# Side-chain changes in a nanobody modelled against a bacterial zinc finger protein

A tryptophan in a loop was the most distinctive residue of the site on the target, a bacterial DNA topoisomerase type IA zinc finger domain-containing protein. All structures and outcomes described here were computed from predicted interfaces, and none was measured.

Target sequence: MTETCDKCGGPMKVKRGRFGKFLACANYPQCKSVKPLTTGVACPEPGCTGQLTSRRTKRGKAFYSCSRYPDCKYAIWNKPVKQKCDGCGAPFLVEKYTKAKGAHLACPKCKWEPPKAGEAKP

Starting nanobody sequence: QVQLQESGGGLVQPGGSLRLSCAASGSISGIIIMGWYRQVPGKERELVATIFSTGGTEFADSARGRFTISRGNAKNTVYLQMNNLKPEDTAVYYCWSLELHYEPEDTWGQGTQVTVSS

This is the structural model for those sequences.
């Protein structure tokens, strides 16, 4: 299954980075386009109507912050995935990567992890 | 503009504790993340602890369980409580903040030395 690059029209590849998997253009380094694997997660702050957006610091570290900034300052380091937590009912999980576990999902609130992390798909 | 001033570093024996403080001043209303990095000479700075303006906290594996991060009553001061210190914790500790405007902007303090040695 192949996604098409919005910048150059070439194919996209799944790559593994420090913060989990993402899509990158196969024409790297000539085309450095990237896409997140998941988006559209609603901001969890009570009463907030914003959504989480992907951003990067000047040094390139990814983070996810509420679209309603500065009115809502919610932010997290890990990429949100639209999958409900079975441990506490939170509306999303986050992608994590550790050397011990590799890529996996975890609840940002109660730290619950779904079984079969390598086969978990939204 | 944000300015960050660290304090609380020093010399401590293994197993001891230190509390670092970071006072933020200037245009602080835009800050969404504050935290602590540390740096051993010859190595890159590494993230130690994070506190989000909405209250969440996160820690590097090396700090989890031994360090806590908190905010003062006025919310412009952040504390790093470091317990059960080990020689490997010896480093310069930098307060760090991130604010959003049109682009994300980060600010660094000058650093405070922590030395864990007998």
């Amino acid at each position: 299954m192949t996604e098409t690059c919005d910048k150059c029209g070439g194919p996209m590849k799944v790559k593994r980075g420090r913060f989990g998997k993402f899509l990158a253009c196969a024409n790297y380094p000539q085309c450095k386009s990237v896409k997140p694997l998941t988006t559209g997660v609603a901001c969890p702050e009570p009463g907030c109507t914003g959504q989480l957006t992907s951003r990067r610091t000047k040094r390139g570290k990814a983070f996810y912050s509420c679209s309603r900034y500065p009115d809502c300052k919610y932010a997290i380091w890990n990429k949100p995935v639209k999958q409900k937590c079975d441990g506490c009912g939170a509306p999303f999980l986050v992608e994590k990567y550790t050397k011990a576990k590799g890529a996996h999902l975890a609840c940002p609130k109660c730290k619950w992890e779904p079984p079969k992390a390598g086969e978990a798909k939204p | 503009q944000v300015q960050l001033q660290e304090s609380g570093g020093g010399l401590v024996q293994p197993g001891g504790s230190l509390r670092l403080s970071c006072a933020a001043s200037g245009s602080i209303s835009g800050i969404i993340i504050m935290g602590w990095y540390r740096q051993v000479p010859g190595k890159e700075r590494e993230l130690v602890a994070t506190i989000f303006s909405t209250g969440g906290t996160e820690f590097a594996d090396s700090a989890r369980g031994r360090f806590t991060i908190s905010r003062g009553n006025a919310k412009n001061t952040v504390y790093l409580q470091m317990n059960n210190l080990k020689p490997e914790d010896t480093a310069v500790y930098y307060c760090w903040s991130l604010e959003l405007h049109y682009e994300p902007e980060d600010t660094w303090g000058q650093g405070t030395q922590v030395t864990v040695s007998s």

Numbering is sequential along each chain and follows no antibody scheme. In the starting model, that tryptophan, target Trp77, lay against binder Ile33, Leu47, Thr50, Phe52 and Trp96, while the binder's CDR1 and CDR3 loops met target Phe63 and Tyr69. Each trial changed the best binder so far, called the working design, and was compared with it.

Trial 1. Ile31Glu, in CDR1, was predicted to be highly damaging. The isoleucine had only grazed target Lys73, and the variant could not be placed reliably on the target. A glutamate near a lysine might seem attractive, and the slight original contact did not explain the loss.

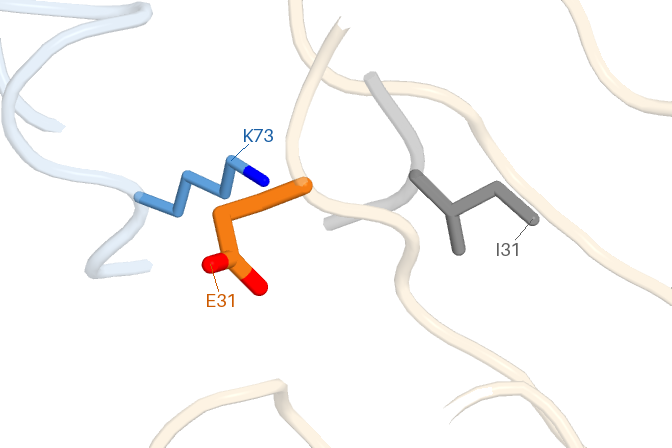
Ile31Glu is overlaid on the earlier pose beside target Lys73, with the old side chain gray, the new one orange and target residues blue. Only one of the repeated predictions is pictured each time, with dashes for its possible hydrogen bonds; the text counts only contacts that most of the models share.

Trial 2. Ser29Thr/Leu100Tyr was predicted to be tolerated but offered no gain, so it was not kept. Both positions retained their backbone hydrogen bonds, to target Lys73 and Tyr69 respectively. In CDR3, Leu100 had rested against target Arg55 and Tyr69, whereas the tyrosine met Arg55, Arg56 and Phe63 and hydrogen-bonded to the Phe19 backbone. Other contacts shifted, with binder Ile33 trading target Ala75 for Phe63 and binder Pro104 trading Phe63 for Thr57, so gains and losses may have cancelled.

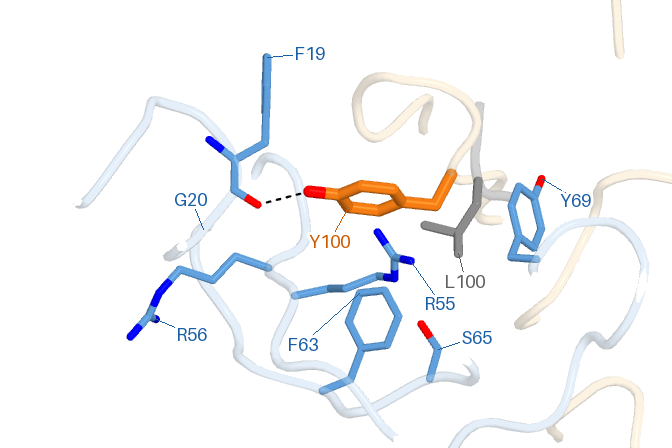
Leu100Tyr is shown with target residues including Phe19, Arg55, Arg56, Phe63 and Tyr69.

Trial 3. Computed binding went down with Gly30Met. The backbone of this CDR1 glycine had hydrogen-bonded to target Tyr69, and no dependable arrangement emerged for the variant. Glycine permits backbone shapes that other residues resist, and the bond may have required one.

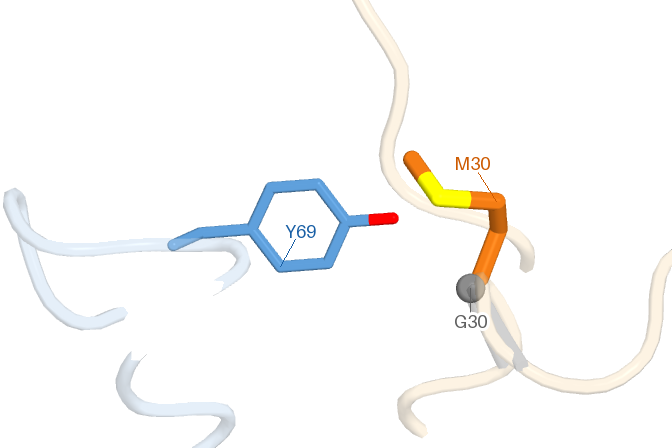
Gly30Met is overlaid on the earlier pose beside target Tyr69.

Trial 4. Phe52Leu was expected to reduce affinity. The CDR2 phenylalanine had covered target Ala75, Ile76 and Trp77, while the leucine variant's placement was uncertain. Leucine is also hydrophobic, but probably could not replace a broad, flat ring on this nonpolar stretch.

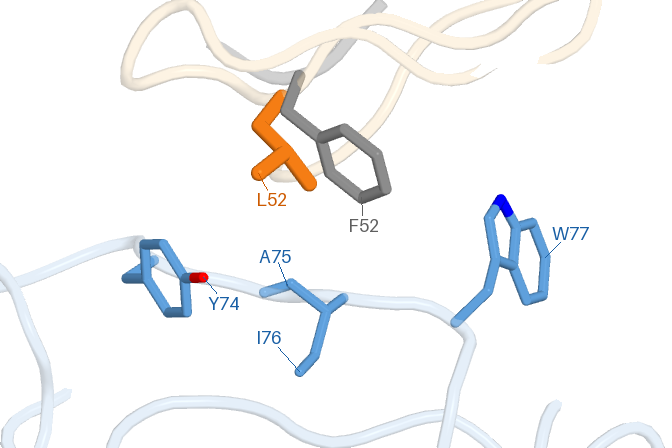
Phe52Leu is shown with target Tyr74, Ala75, Ile76 and Trp77.

Trial 5. The calculation strongly disfavored Ile32Trp. The CDR1 isoleucine had sat among target Phe63, Tyr69 and Lys73, and with tryptophan no convincing complex was found. The double ring was probably too bulky for that space.

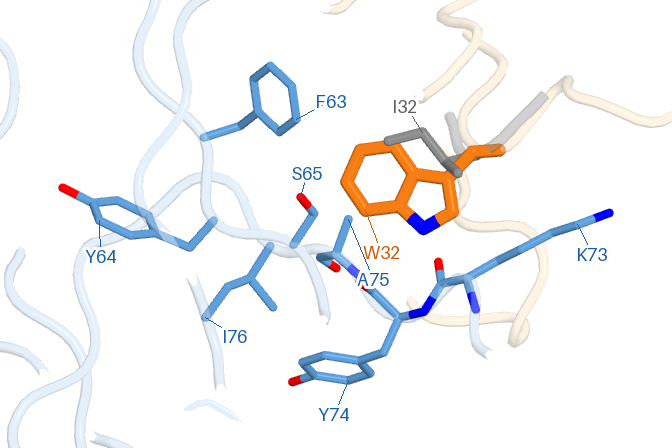
Ile32Trp is overlaid on the earlier pose among target residues including Phe63, Lys73 and Ala75.

Trial 6. Pro104Tyr was predicted to impair binding. The proline had leaned on target Phe63, but the variant's contacts could not be assigned with confidence. Proline's compact ring restricts the backbone, so a large aromatic replacement may have loosened CDR3 or crowded the site.

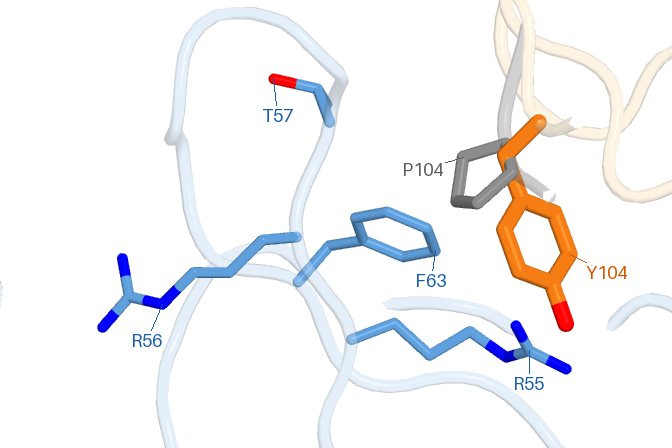
Pro104Tyr is overlaid on the earlier pose with target Arg55, Arg56, Thr57 and Phe63.

Trial 7. With Asp106Tyr, computed binding fell sharply. The CDR3 aspartate had lightly brushed target Lys58 and Arg59, and the variant had no well-defined binding position. Exchanging a negative charge for a bulky neutral ring plausibly suited this positively charged loop poorly.

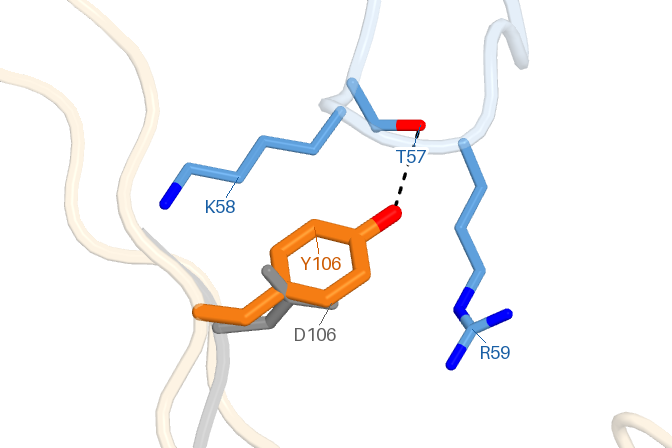
Asp106Tyr is shown with target Thr57, Lys58 and Arg59.

Trial 8. Ser29Thr alone left predicted binding essentially unchanged and was not carried forward. The hydrogen bond to target Lys73 persisted. It came from the binder's backbone, which probably explained why an extra side-chain methyl group mattered little.

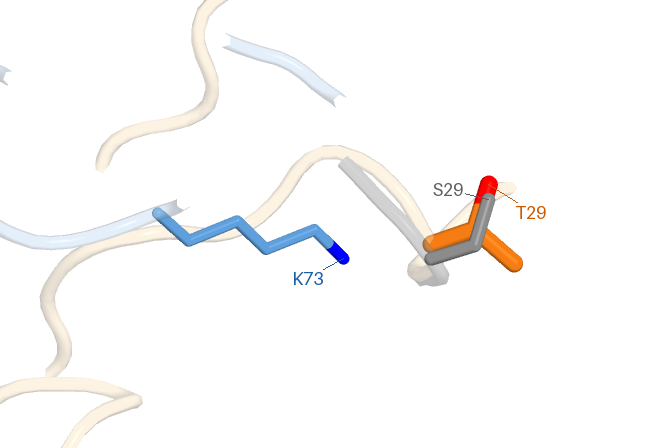
Ser29Thr is shown beside target Lys73.

Trial 9. Phe52Ser was predicted to be severely damaging. No trustworthy complex was obtained once the ring that had covered target Ala75, Ile76 and Trp77 was gone. Small, polar serine fared worse than leucine had, suggesting that this position depended on ample nonpolar surface.

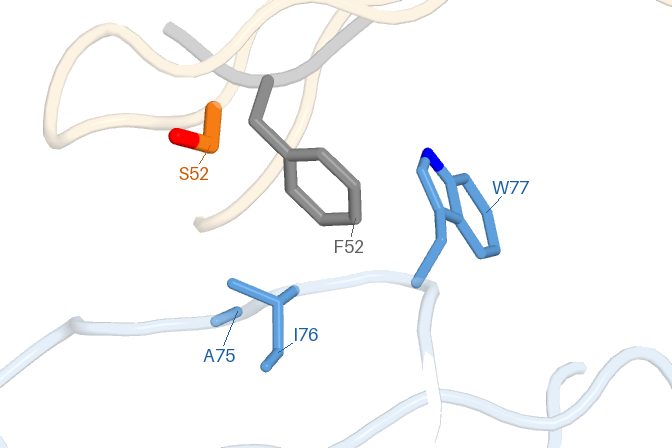
Phe52Ser is shown with target Ala75, Ile76 and Trp77.

Trial 10. Thr54Leu, in CDR2, was tolerated in the calculation, and the working design stayed as it was. Leucine preserved the threonine's contacts with target Glu45 and Tyr74 and added Lys73. Binder Glu58 also gained target Trp77, while binder Ile33 lost target Ala75. The added contacts brought no net advantage.

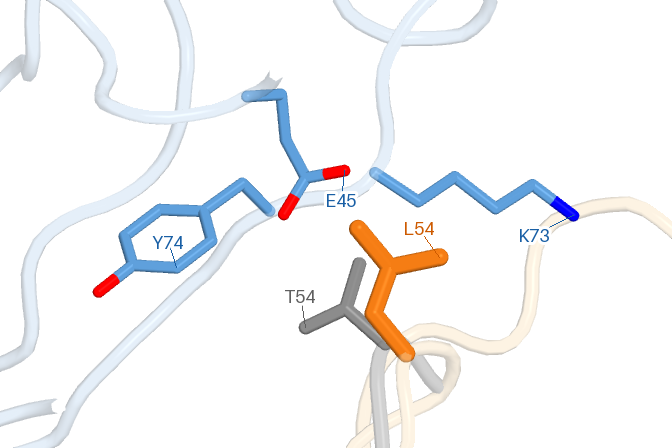
Thr54Leu is shown with target Glu45, Lys73 and Tyr74, with the old binder overlaid on the new pose.

Trial 11. Pro104Phe/Asp106Glu was expected to reduce affinity greatly. The proline had contacted target Phe63 and the aspartate had skimmed Lys58 and Arg59, but the variant could not be positioned reliably. The result echoed Pro104Tyr, although this trial could not apportion the loss between the changes.

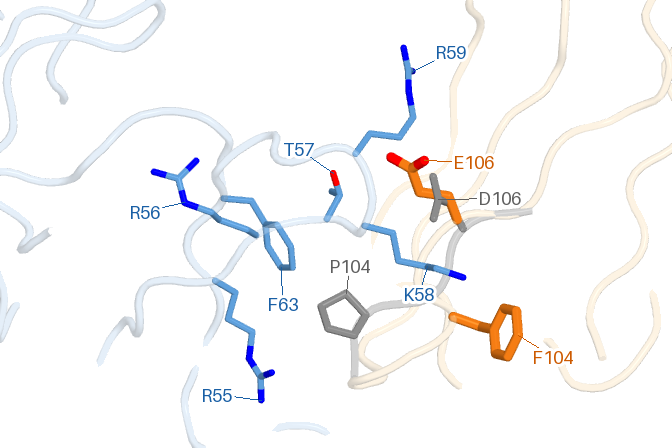
Pro104Phe/Asp106Glu is overlaid on the earlier pose with target residues including Thr57, Lys58, Arg59 and Phe63.

Trial 12. Thr54Ala was disfavored by the calculation. The threonine had lain against target Glu45 and Tyr74, and the alanine variant's placement was doubtful. Since leucine had been tolerated, the position seemed to need enough bulk to reach the target more than it needed a hydroxyl group.

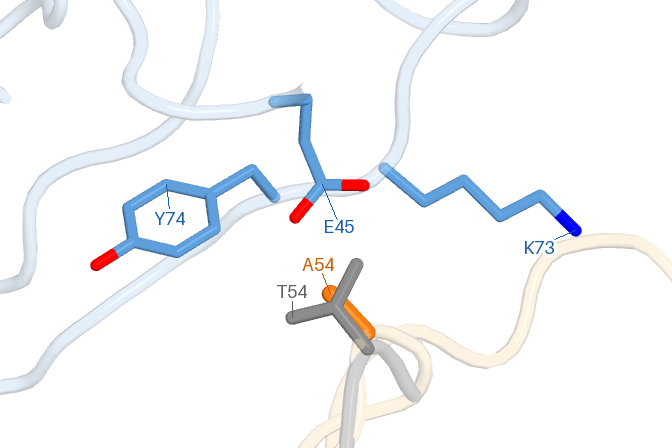
Thr54Ala is shown with target Glu45, Lys73 and Tyr74.

Trial 13. Ile32Leu was predicted to improve binding and entered the working design. Leucine kept the contacts with target Phe63, Tyr69 and Lys73 and also reached Ala75. It matches isoleucine in size but branches farther from the backbone, which may have filled the space better without the bulk of tryptophan.

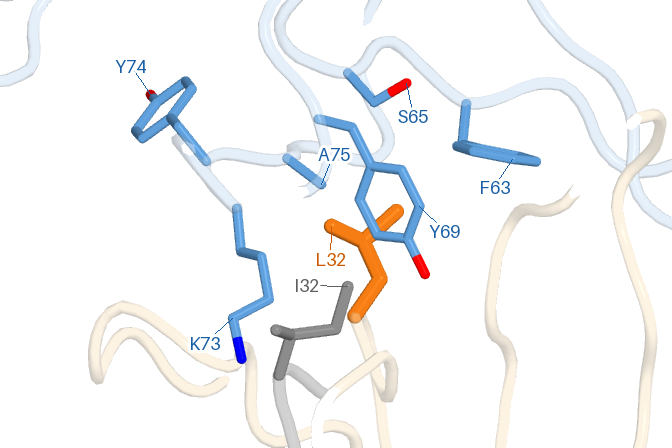
Ile32Leu is shown with target residues including Phe63, Tyr69, Lys73 and Ala75.

Trial 14. Computed binding went up with Asp106Glu, which was also kept. The aspartate had only just reached target Thr57, Lys58 and Arg59, whereas glutamate settled against Thr57 and Arg59 and formed a salt bridge with the latter. Binder Tyr37, in the framework, gained a hydrogen bond to the same arginine, although binder Leu100 lost contact with target Phe63. The extra methylene group probably brought the charge within pairing distance. This pointed to Pro104Phe as the liability in trial 11, though that variant had also lacked Leu32.

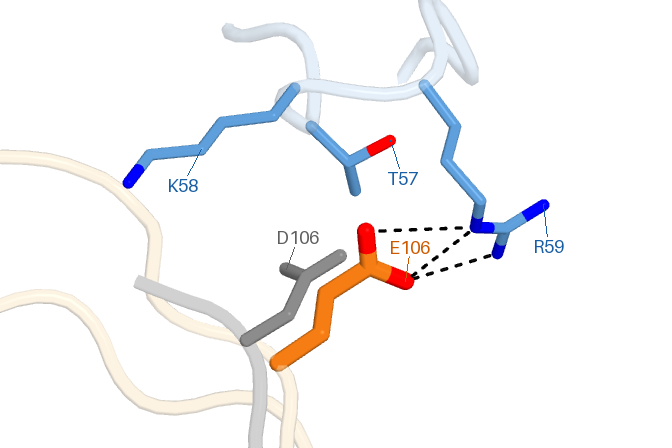
Asp106Glu is shown with target Thr57, Lys58 and Arg59.

Trial 15. Ser53Ala/Glu99Arg was predicted to be advantageous, and both changes joined the working design. In CDR2, alanine rested on target Lys73 as serine had, and in CDR3, arginine stayed at the fringe of target Tyr69 as glutamate had. These contacts did not explain the gain, and neither change could be credited alone.

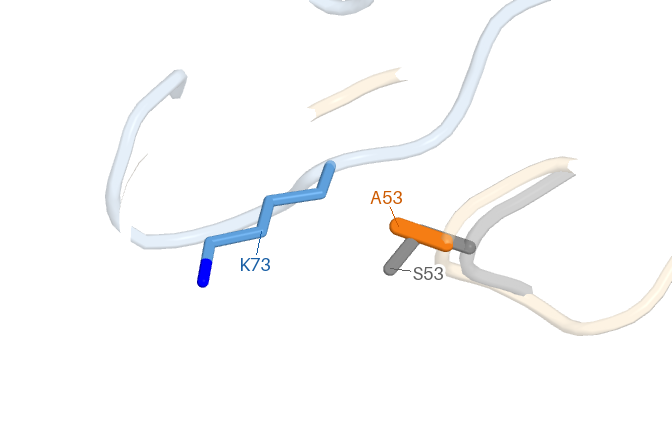
Ser53Ala is shown beside target Lys73.

Trial 16. Leu32Pro was predicted to impair binding and was set aside. Proline retained target Tyr69 but gave up Phe63, Lys73 and Ala75. Binder Ile33 picked up target Phe63, while binder Leu100 lost target Arg55. The short ring probably left the space underfilled and may also have distorted CDR1.

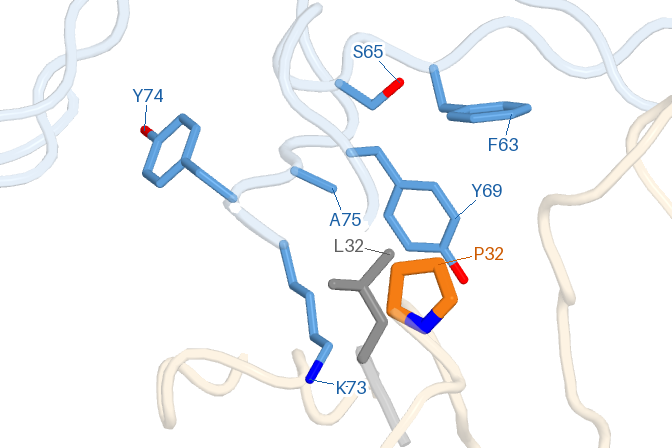
Leu32Pro is shown with target residues including Phe63, Tyr69, Lys73 and Ala75.

Trial 17. Leu32Val lowered computed binding, so leucine stayed. Valine still touched target Tyr69, Lys73 and Ala75 but no longer Phe63. Binder Ala53 also lost target Lys73, and binder Trp108 lost target Arg59. Like proline, valine appeared too short to span the space.

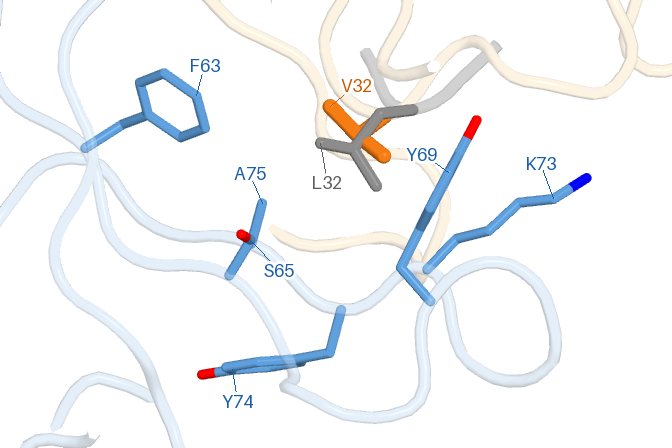
Leu32Val is shown with target residues including Phe63, Tyr69, Lys73 and Ala75.

The best design overall came from trial 15 and carried Ile32Leu/Ser53Ala/Glu99Arg/Asp106Glu. It was predicted to bind far better than the starting nanobody, and its interface was modelled with moderate confidence.

Final nanobody sequence: QVQLQESGGGLVQPGGSLRLSCAASGSISGILIMGWYRQVPGKERELVATIFATGGTEFADSARGRFTISRGNAKNTVYLQMNNLKPEDTAVYYCWSLRLHYEPEETWGQGTQVTVSS

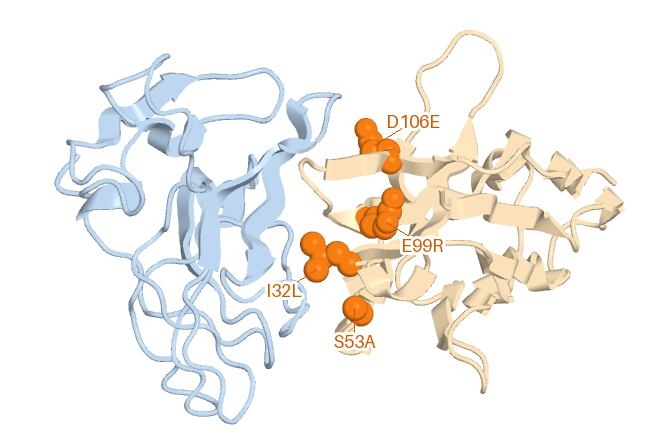
The final complex is shown with the target pale blue, the binder pale orange and the side chains changed by Ile32Leu/Ser53Ala/Glu99Arg/Asp106Glu as orange spheres.

For this target, the predictions favored closely fitted nonpolar side chains together with an acid long enough to reach the basic loop. Binder Phe52, preferred over smaller residues, covered target Ala75 to Trp77, and binder Ile33, Leu47, Thr50 and Trp96, none of them varied, completed the surroundings of the tryptophan. Binder Leu32 best fitted the space among target Phe63, Tyr69, Lys73 and Ala75, with binder Leu98, Leu100 and Pro104 also meeting that phenylalanine. Binder Glu106 paired with target Arg59, supported by framework Tyr37 and Trp108. Binder positions 29 and 30 supplied backbone hydrogen bonds, with serine or threonine accepted at the first and glycine preferred to methionine at the second. Position 54 accepted threonine or leucine, and Ala53 and Arg99 were favored as a pair.

The predictions argued against large aromatic residues at binder positions 32, 104 and 106, shorter side chains at 32, 52 and 54, and glutamate at 31. The clearest individual gains came from keeping a side chain's chemistry while adjusting its shape or reach.